The binder covers a surface formed mainly by β-strands of the target, a secretion system C-terminal sorting domain-containing protein from the Bacteroidota/Chlorobiota group, together with adjoining loops and part of the N-terminal segment. The binder is a 126-residue nanobody, and both chains are numbered sequentially, without an antibody numbering scheme. All structures and outcomes here come from prediction, not from measurement.

Target sequence: MISSKHRNNQPEIPEKFSLKQNYPNPFNPITLIQFDIPKSGMVKLYIFDVTGRMIDVLVNEELSVGTYEYSFNAGELPSGVYFYKLESDGQKITKKMVLNK

Starting nanobody sequence: QVQLQESGGGLVQAGGSLRLSCAASGGTSSIIVMAWFRQAPGKAREFAAGIDWRNGSPDYEDSVKGRFTISRDNAKNTMYLQMNSLKPEDTAVYYCAAAIFLNYYDRYDEDQYQYWGKGTQVTVSS

In the starting model, CDR3 pairs with a target strand, with binder Ile100, Leu102 and Tyr104 forming backbone hydrogen bonds to target Ser71, Glu69 and Thr67, respectively. CDR1 and CDR2 lie against target Ile30, Leu32 and Glu69, while the framework reaches target His6 and Arg7. Mutations are always in the binder, and each variant is compared with the parent sequence, the best design up to that point.

The first variant has arginine in place of Ser29, a CDR1 residue resting on target Ile30, and leucine in place of Tyr105, a CDR3 residue against target Pro11, Glu12 and Thr67. With both applied, binding is predicted to be enhanced, and this becomes the parent sequence. Arg29 only grazes the target, whereas Leu105 settles against Pro11, Ile13, Val65 and Gly66, a largely nonpolar patch that plausibly suits an aliphatic side chain. The pose also shifts: binder Tyr104 gains a hydrogen bond to target Glu69 and Ile100 a further one to Ser71, while Phe101 leaves Phe35 and Val59, and Ile32 leaves Ser71. Neither mutation can be credited alone.

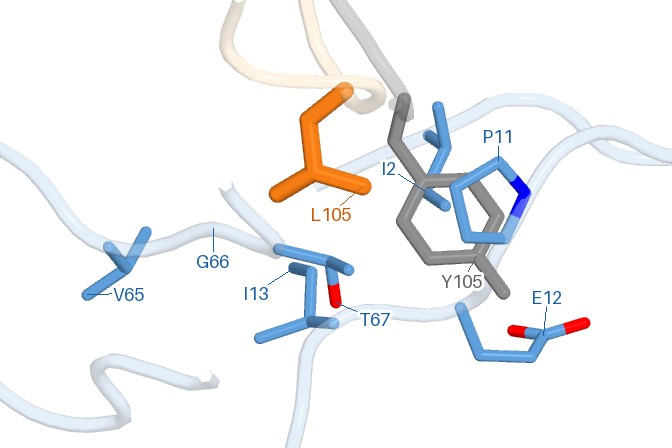
Leucine in place of Tyr105 near target Pro11, Ile13, Val65 and Gly66, with the old side chain gray, the new one orange and target residues blue. Throughout, dashed lines are the polar contacts of just the one model drawn; only those that persist from model to model count as bonds in the text.

Next come lysine in place of Asn103 and phenylalanine in place of Tyr104, both in CDR3. Asn103 hydrogen-bonds to the backbone of target Val65 and Thr67 and to Tyr68, and Tyr104 lies over Thr67 and Glu69. With these in place, modelled binding is much weaker than for the parent sequence. No reliable pose emerges. Losing the asparagine amide, the tyrosine hydroxyl or both may be responsible.

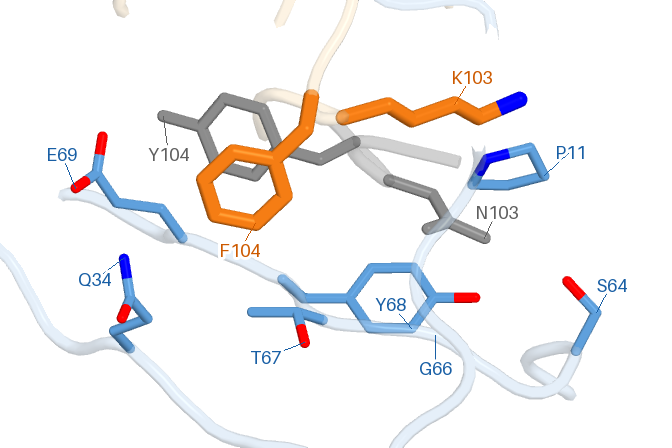
Lysine in place of Asn103 and phenylalanine in place of Tyr104, beside target Gly66, Thr67, Tyr68 and Glu69.

Another variant pairs aspartate in place of Asn103 with glutamine in place of Tyr108, a CDR3 residue that only brushes target Gln10. Following these mutations, predicted binding is sharply reduced, and the complex cannot be modelled with confidence. Aspartate matches asparagine in size but cannot donate hydrogen bonds to backbone carbonyls, a plausible cause, although the change at 108 may contribute.

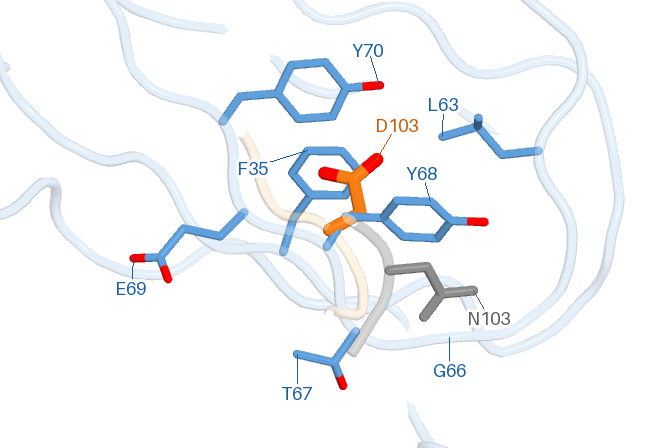
Aspartate in place of Asn103, overlaid on the parent's pose near target Gly66, Thr67 and Tyr68.

Valine in place of Ile32 shortens a CDR1 side chain that sits against target Leu32, Glu69 and Tyr70. With this applied, binding is presumably much reduced, and the pose becomes uncertain. As only one methylene group is removed, the site appears to need the full reach of isoleucine.

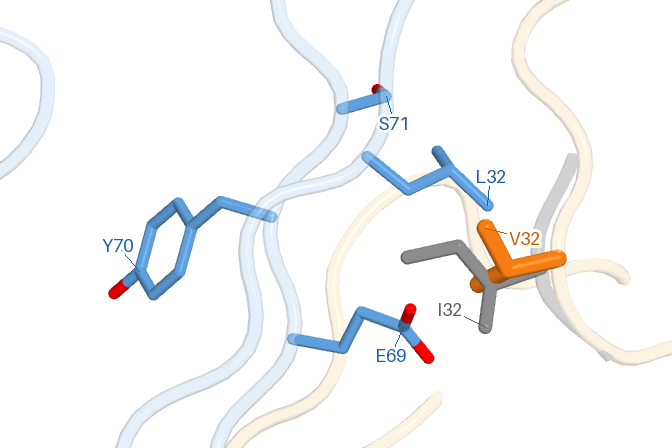
Valine in place of Ile32, overlaid on the parent's pose near target Leu32, Glu69, Tyr70 and Ser71.

Histidine in place of Arg54, the CDR2 residue that forms a salt bridge with target Glu69, is combined with phenylalanine in place of Asn103. With the pair in place, computed binding is far weaker than for the parent sequence, with no dependable pose. Histidine is shorter than arginine and mostly uncharged, and phenylalanine lacks the amide that holds the target loop, so either could account for the loss.

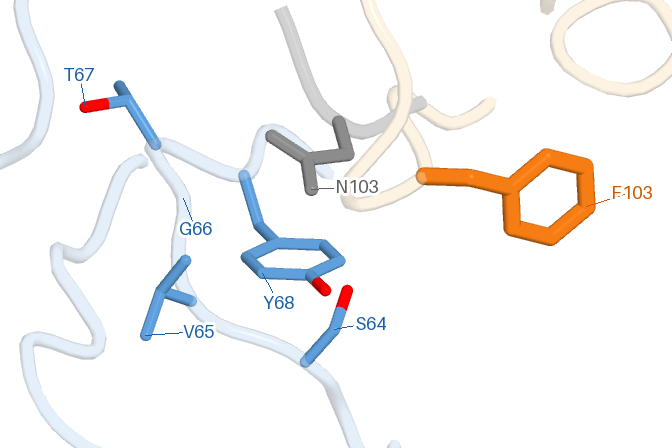
Phenylalanine in place of Asn103, overlaid on the parent's pose near target Val65, Gly66 and Thr67.

Arginine in place of Tyr104 exchanges the ring lying on target Thr67 and Glu69 for a flexible, positively charged side chain. Following this mutation, predicted binding is greatly reduced, and no settled pose is found. The contacts do not explain the result in this background, since arginine could in principle pair with Glu69.

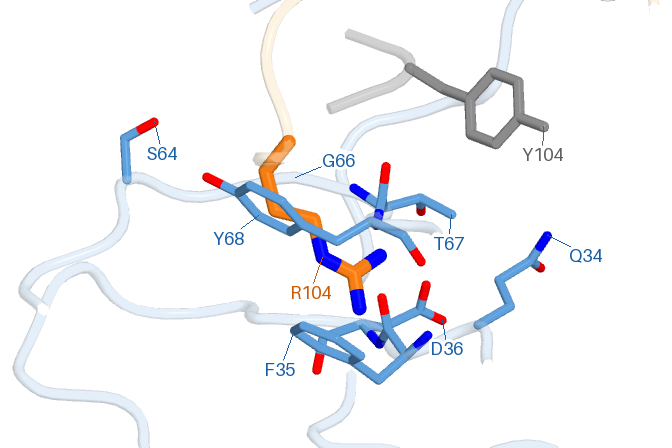
Arginine in place of Tyr104, overlaid on the parent's pose near target Gly66, Thr67 and Tyr68.

Glutamine in place of Ser57 lengthens a CDR2 residue that has no consistent contact with the target. With this applied, binding is presumably maintained at about the same level, and the parent sequence is kept. The glutamine finds no lasting partner either, which probably explains the indifference.

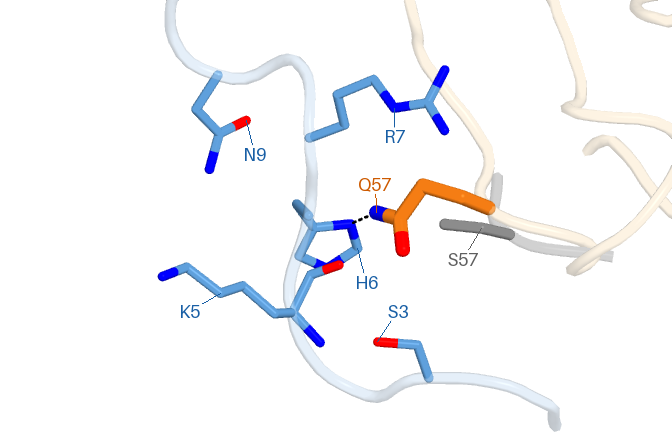
Glutamine in place of Ser57, with target Lys5, His6, Arg7 and Asn9.

The next variant has serine in place of Arg29, threonine in place of Arg54, tryptophan in place of Asn103 and lysine in place of Arg107. Arg29 skims target Asn28, Pro29 and Ile30, and Arg107, in CDR3, skims Asn9 and Gln10, while the other two residues engage Glu69 and the Val65 loop. With these in place, modelled binding is much weaker than for the parent sequence, and the nanobody cannot be reliably placed. The mutations at 54 and 103 are the likelier causes, as they remove well-defined polar interactions.

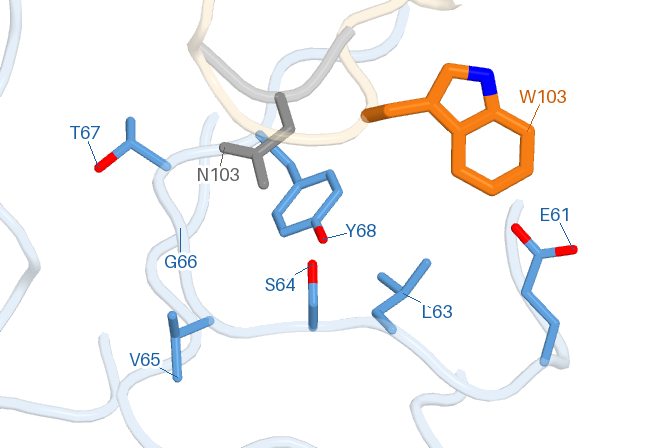
Tryptophan in place of Asn103, overlaid on the parent's pose near target Leu63, Val65, Thr67 and Tyr68.

Asparagine in place of the noncontacting Ser57 accompanies tyrosine in place of the loop-binding Asn103. Following these mutations, predicted binding falls steeply and the pose is unresolved. Because 57 tolerates glutamine, suspicion rests on 103, where a hydroxyl at the end of a ring is unlikely to reproduce the geometry of a short amide.

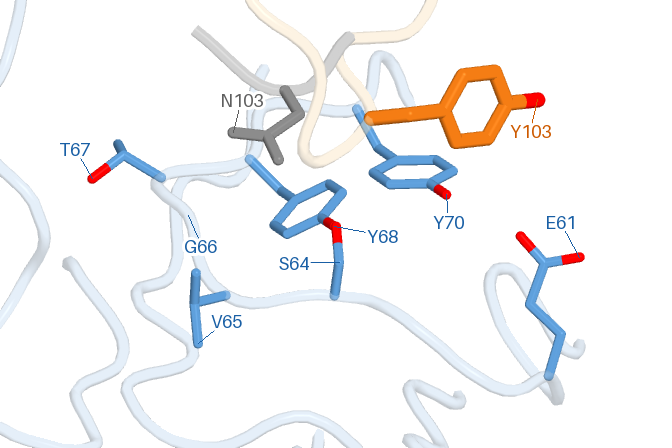
Tyrosine in place of Asn103, overlaid on the parent's pose near target Val65, Gly66, Thr67 and Tyr68.

A further variant carries glutamine in place of Asp59, isoleucine in place of Asn103, tryptophan in place of Leu105 and leucine in place of Tyr108. Asp59, in CDR2, has no regular target partner and Tyr108 is peripheral, while Asn103 and Leu105 both meet target Val65 and Gly66. With these applied, binding is presumably much reduced, and no trustworthy pose results. The isoleucine side chain cannot hydrogen-bond and tryptophan may crowd the leucine site, but the effects are not separable.

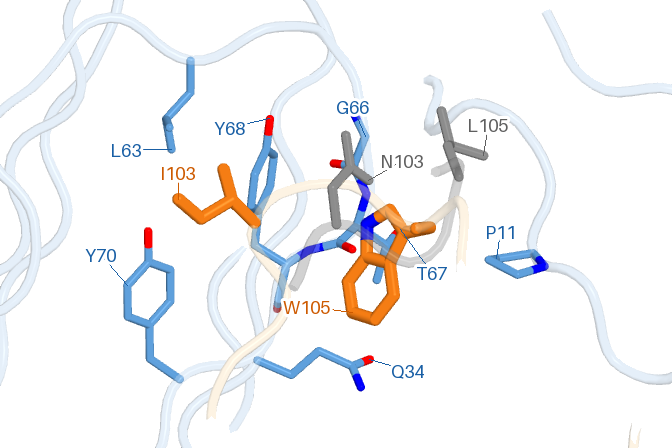
Tryptophan in place of Leu105 and isoleucine in place of Asn103, overlaid on the parent's pose near target Pro11, Gly66, Thr67 and Tyr68.

Serine in place of Arg29 is then combined with leucine in place of Ser30, tyrosine in place of Asp59 and leucine in place of Phe101. Of the old residues, Ser30 in CDR1 makes a backbone hydrogen bond to target Ser71 and Phe101 in CDR3 rests on Tyr70; the others touch little or nothing. With these in place, computed binding is weaker than for the parent sequence. In a shifted pose, Leu30 keeps its hydrogen bond and reaches target Ile30 and Asn73, and Leu101 meets Phe35, Val59, Tyr68 and Tyr70. Ser29 and Tyr59 add little, and binder Ile100 loses its additional bond to Ser71. Broader contact is thus not sufficient, perhaps because this aromatic patch prefers a ring, though no mutation is isolated.

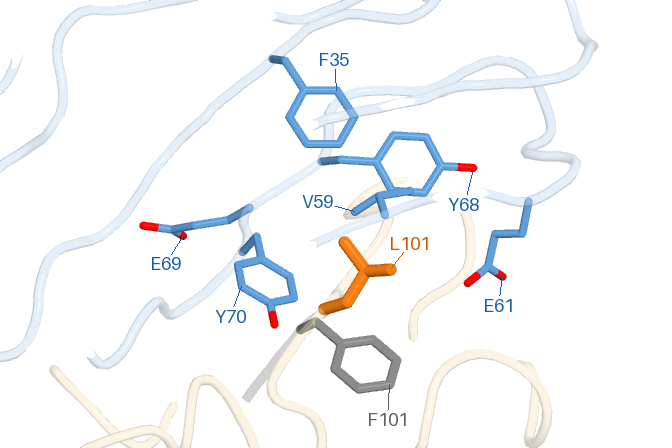
Leucine in place of Phe101, near target Phe35, Val59, Tyr68 and Tyr70.

Asparagine in place of Tyr104 puts a short amide where the ring covers target Thr67 and Glu69. Following this mutation, predicted binding is strongly reduced, without a credible pose. Asparagine may be too short either to cover the strand or to engage Glu69.

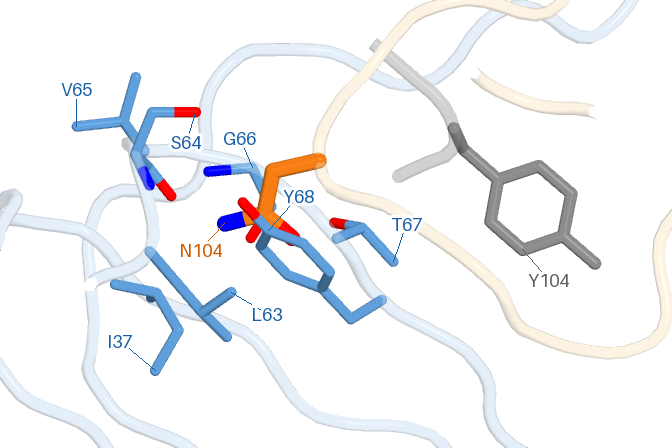
Asparagine in place of Tyr104, overlaid on the parent's pose near target Val65, Gly66, Thr67 and Tyr68.

Proline in place of Phe101 alters the residue resting on target Tyr70, within the paired stretch of CDR3. With this applied, binding is presumably much reduced, and the pose is no longer well defined. Proline removes the aromatic ring and constrains the backbone, which probably disturbs the pairing on either side.

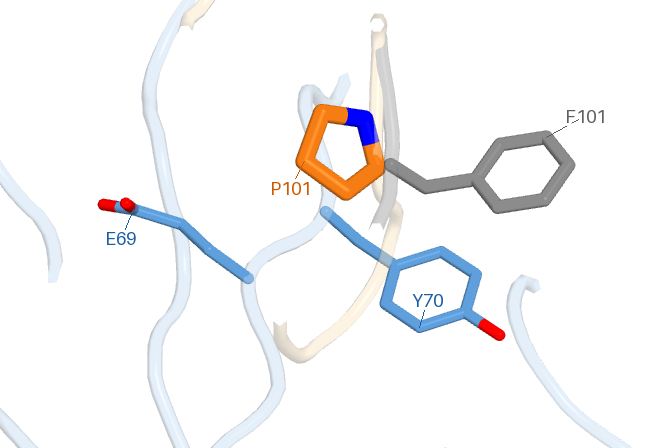
Proline in place of Phe101, overlaid on the parent's pose near target Glu69 and Tyr70.

Another variant has asparagine in place of both Arg54 and Asp59, histidine in place of Leu102 and leucine in place of Arg107. Arg54 and the backbone of Leu102 both bind target Glu69, whereas Asp59 and Arg107 have little or no contact. With these in place, modelled binding is far weaker than for the parent sequence, and no reliable complex is obtained. Loss of the salt bridge is a reasonable suspect, although histidine might also unsettle the paired strand.

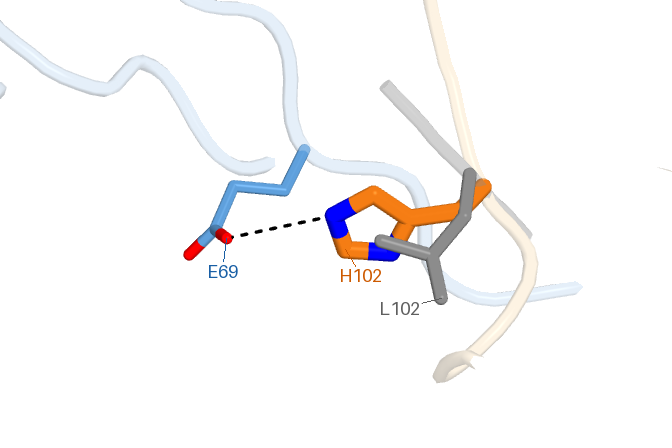
Histidine in place of Leu102, beside target Glu69.

Threonine in place of Ile32 brings a smaller, polar side chain to the site on target Leu32, Glu69 and Tyr70. Following this mutation, predicted binding drops markedly and the pose is uncertain. Together with the valine result, this suggests that retaining β-branching cannot make up for lost nonpolar volume.

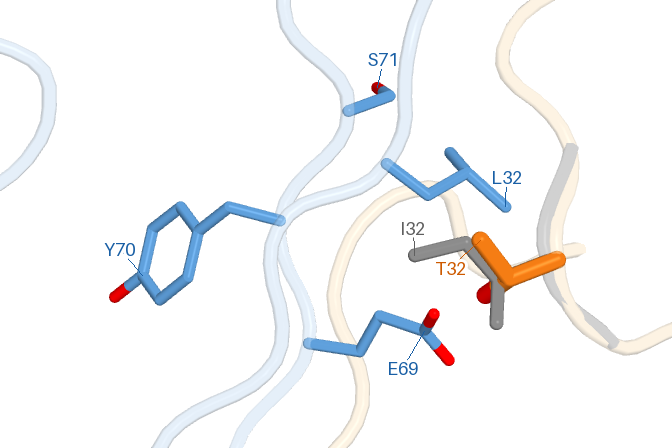
Threonine in place of Ile32, overlaid on the parent's pose near target Leu32, Glu69, Tyr70 and Ser71.

Tryptophan in place of Phe101 enlarges the ring that rests on target Tyr70. With this applied, binding is presumably enhanced, and the variant becomes the parent sequence. Tyr70 remains the partner, so the gain may reflect a broader aromatic face against the same residue.

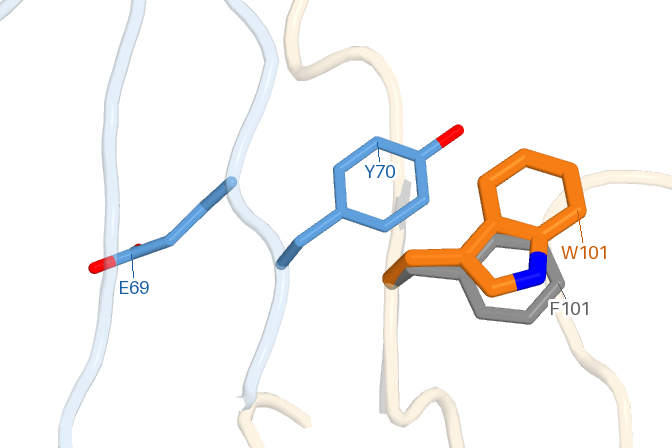
Tryptophan in place of Phe101, beside target Glu69 and Tyr70.

The new parent then receives phenylalanine in place of both Trp101 and Leu102, arginine in place of Tyr104 and asparagine in place of Gln112. Trp101 lies on target Tyr70, Leu102 and Tyr104 hydrogen-bond to Glu69, and Gln112 in CDR3 has no steady partner. With these in place, computed binding is stronger than for the parent sequence, and all are carried forward. Phe101 now nestles among target Phe35, Val59, Leu63, Tyr68 and Tyr70. Phe102 and Arg104 preserve the backbone pairing, Arg104 forms a salt bridge with Glu69, and Asn112 stays clear. Binder Ile32 regains target Ser71, while Ile100 gives up its additional bond there. Since arginine at 104 is strongly disfavored on its own in the earlier parent, its value appears to depend on context, possibly on Phe102, though no variant isolates this.

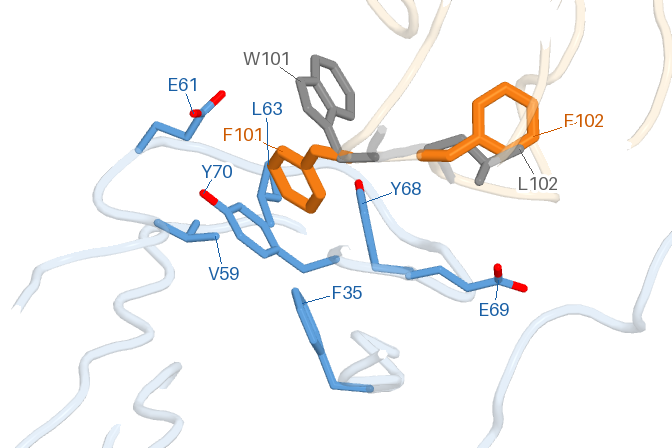
Phenylalanine in place of Trp101 and of Leu102, near target Phe35, Val59, Leu63, Tyr68, Glu69 and Tyr70.

This variant is the best overall, with a confidently modelled interface and predicted binding far better than at the start. It differs from the starting nanobody by Arg29, Phe102, Arg104, Leu105 and Asn112.

Final nanobody sequence: QVQLQESGGGLVQAGGSLRLSCAASGGTRSIIVMAWFRQAPGKAREFAAGIDWRNGSPDYEDSVKGRFTISRDNAKNTMYLQMNSLKPEDTAVYYCAAAIFFNRLDRYDEDNYQYWGKGTQVTVSS

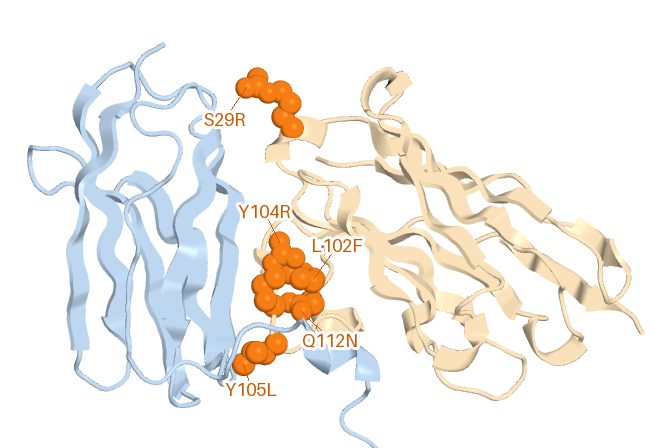
The whole final complex, with the target pale blue, the binder pale orange and side chains that differ from the start as orange spheres.

For this target, the predictions favor a CDR3 whose positions 100, 102 and 104 pair by backbone with target Ser71, Glu69 and Thr67. Within it they favor phenylalanine or tryptophan at 101 against target Tyr70, asparagine at 103 to hydrogen-bond with the Val65 loop, and leucine at 105 on the patch around Pro11 and Ile13. Target Glu69 is best met by binder Arg54, along with tyrosine at 104 or, in the final context, arginine. Binder position 32 calls for the nonpolar bulk of isoleucine. The predictions argue against valine or threonine at 32, proline at 101, and asparagine or an unaccompanied arginine at 104. They also discourage replacing Arg54 or Asn103, since every such variant fares far worse, although each carries other mutations too.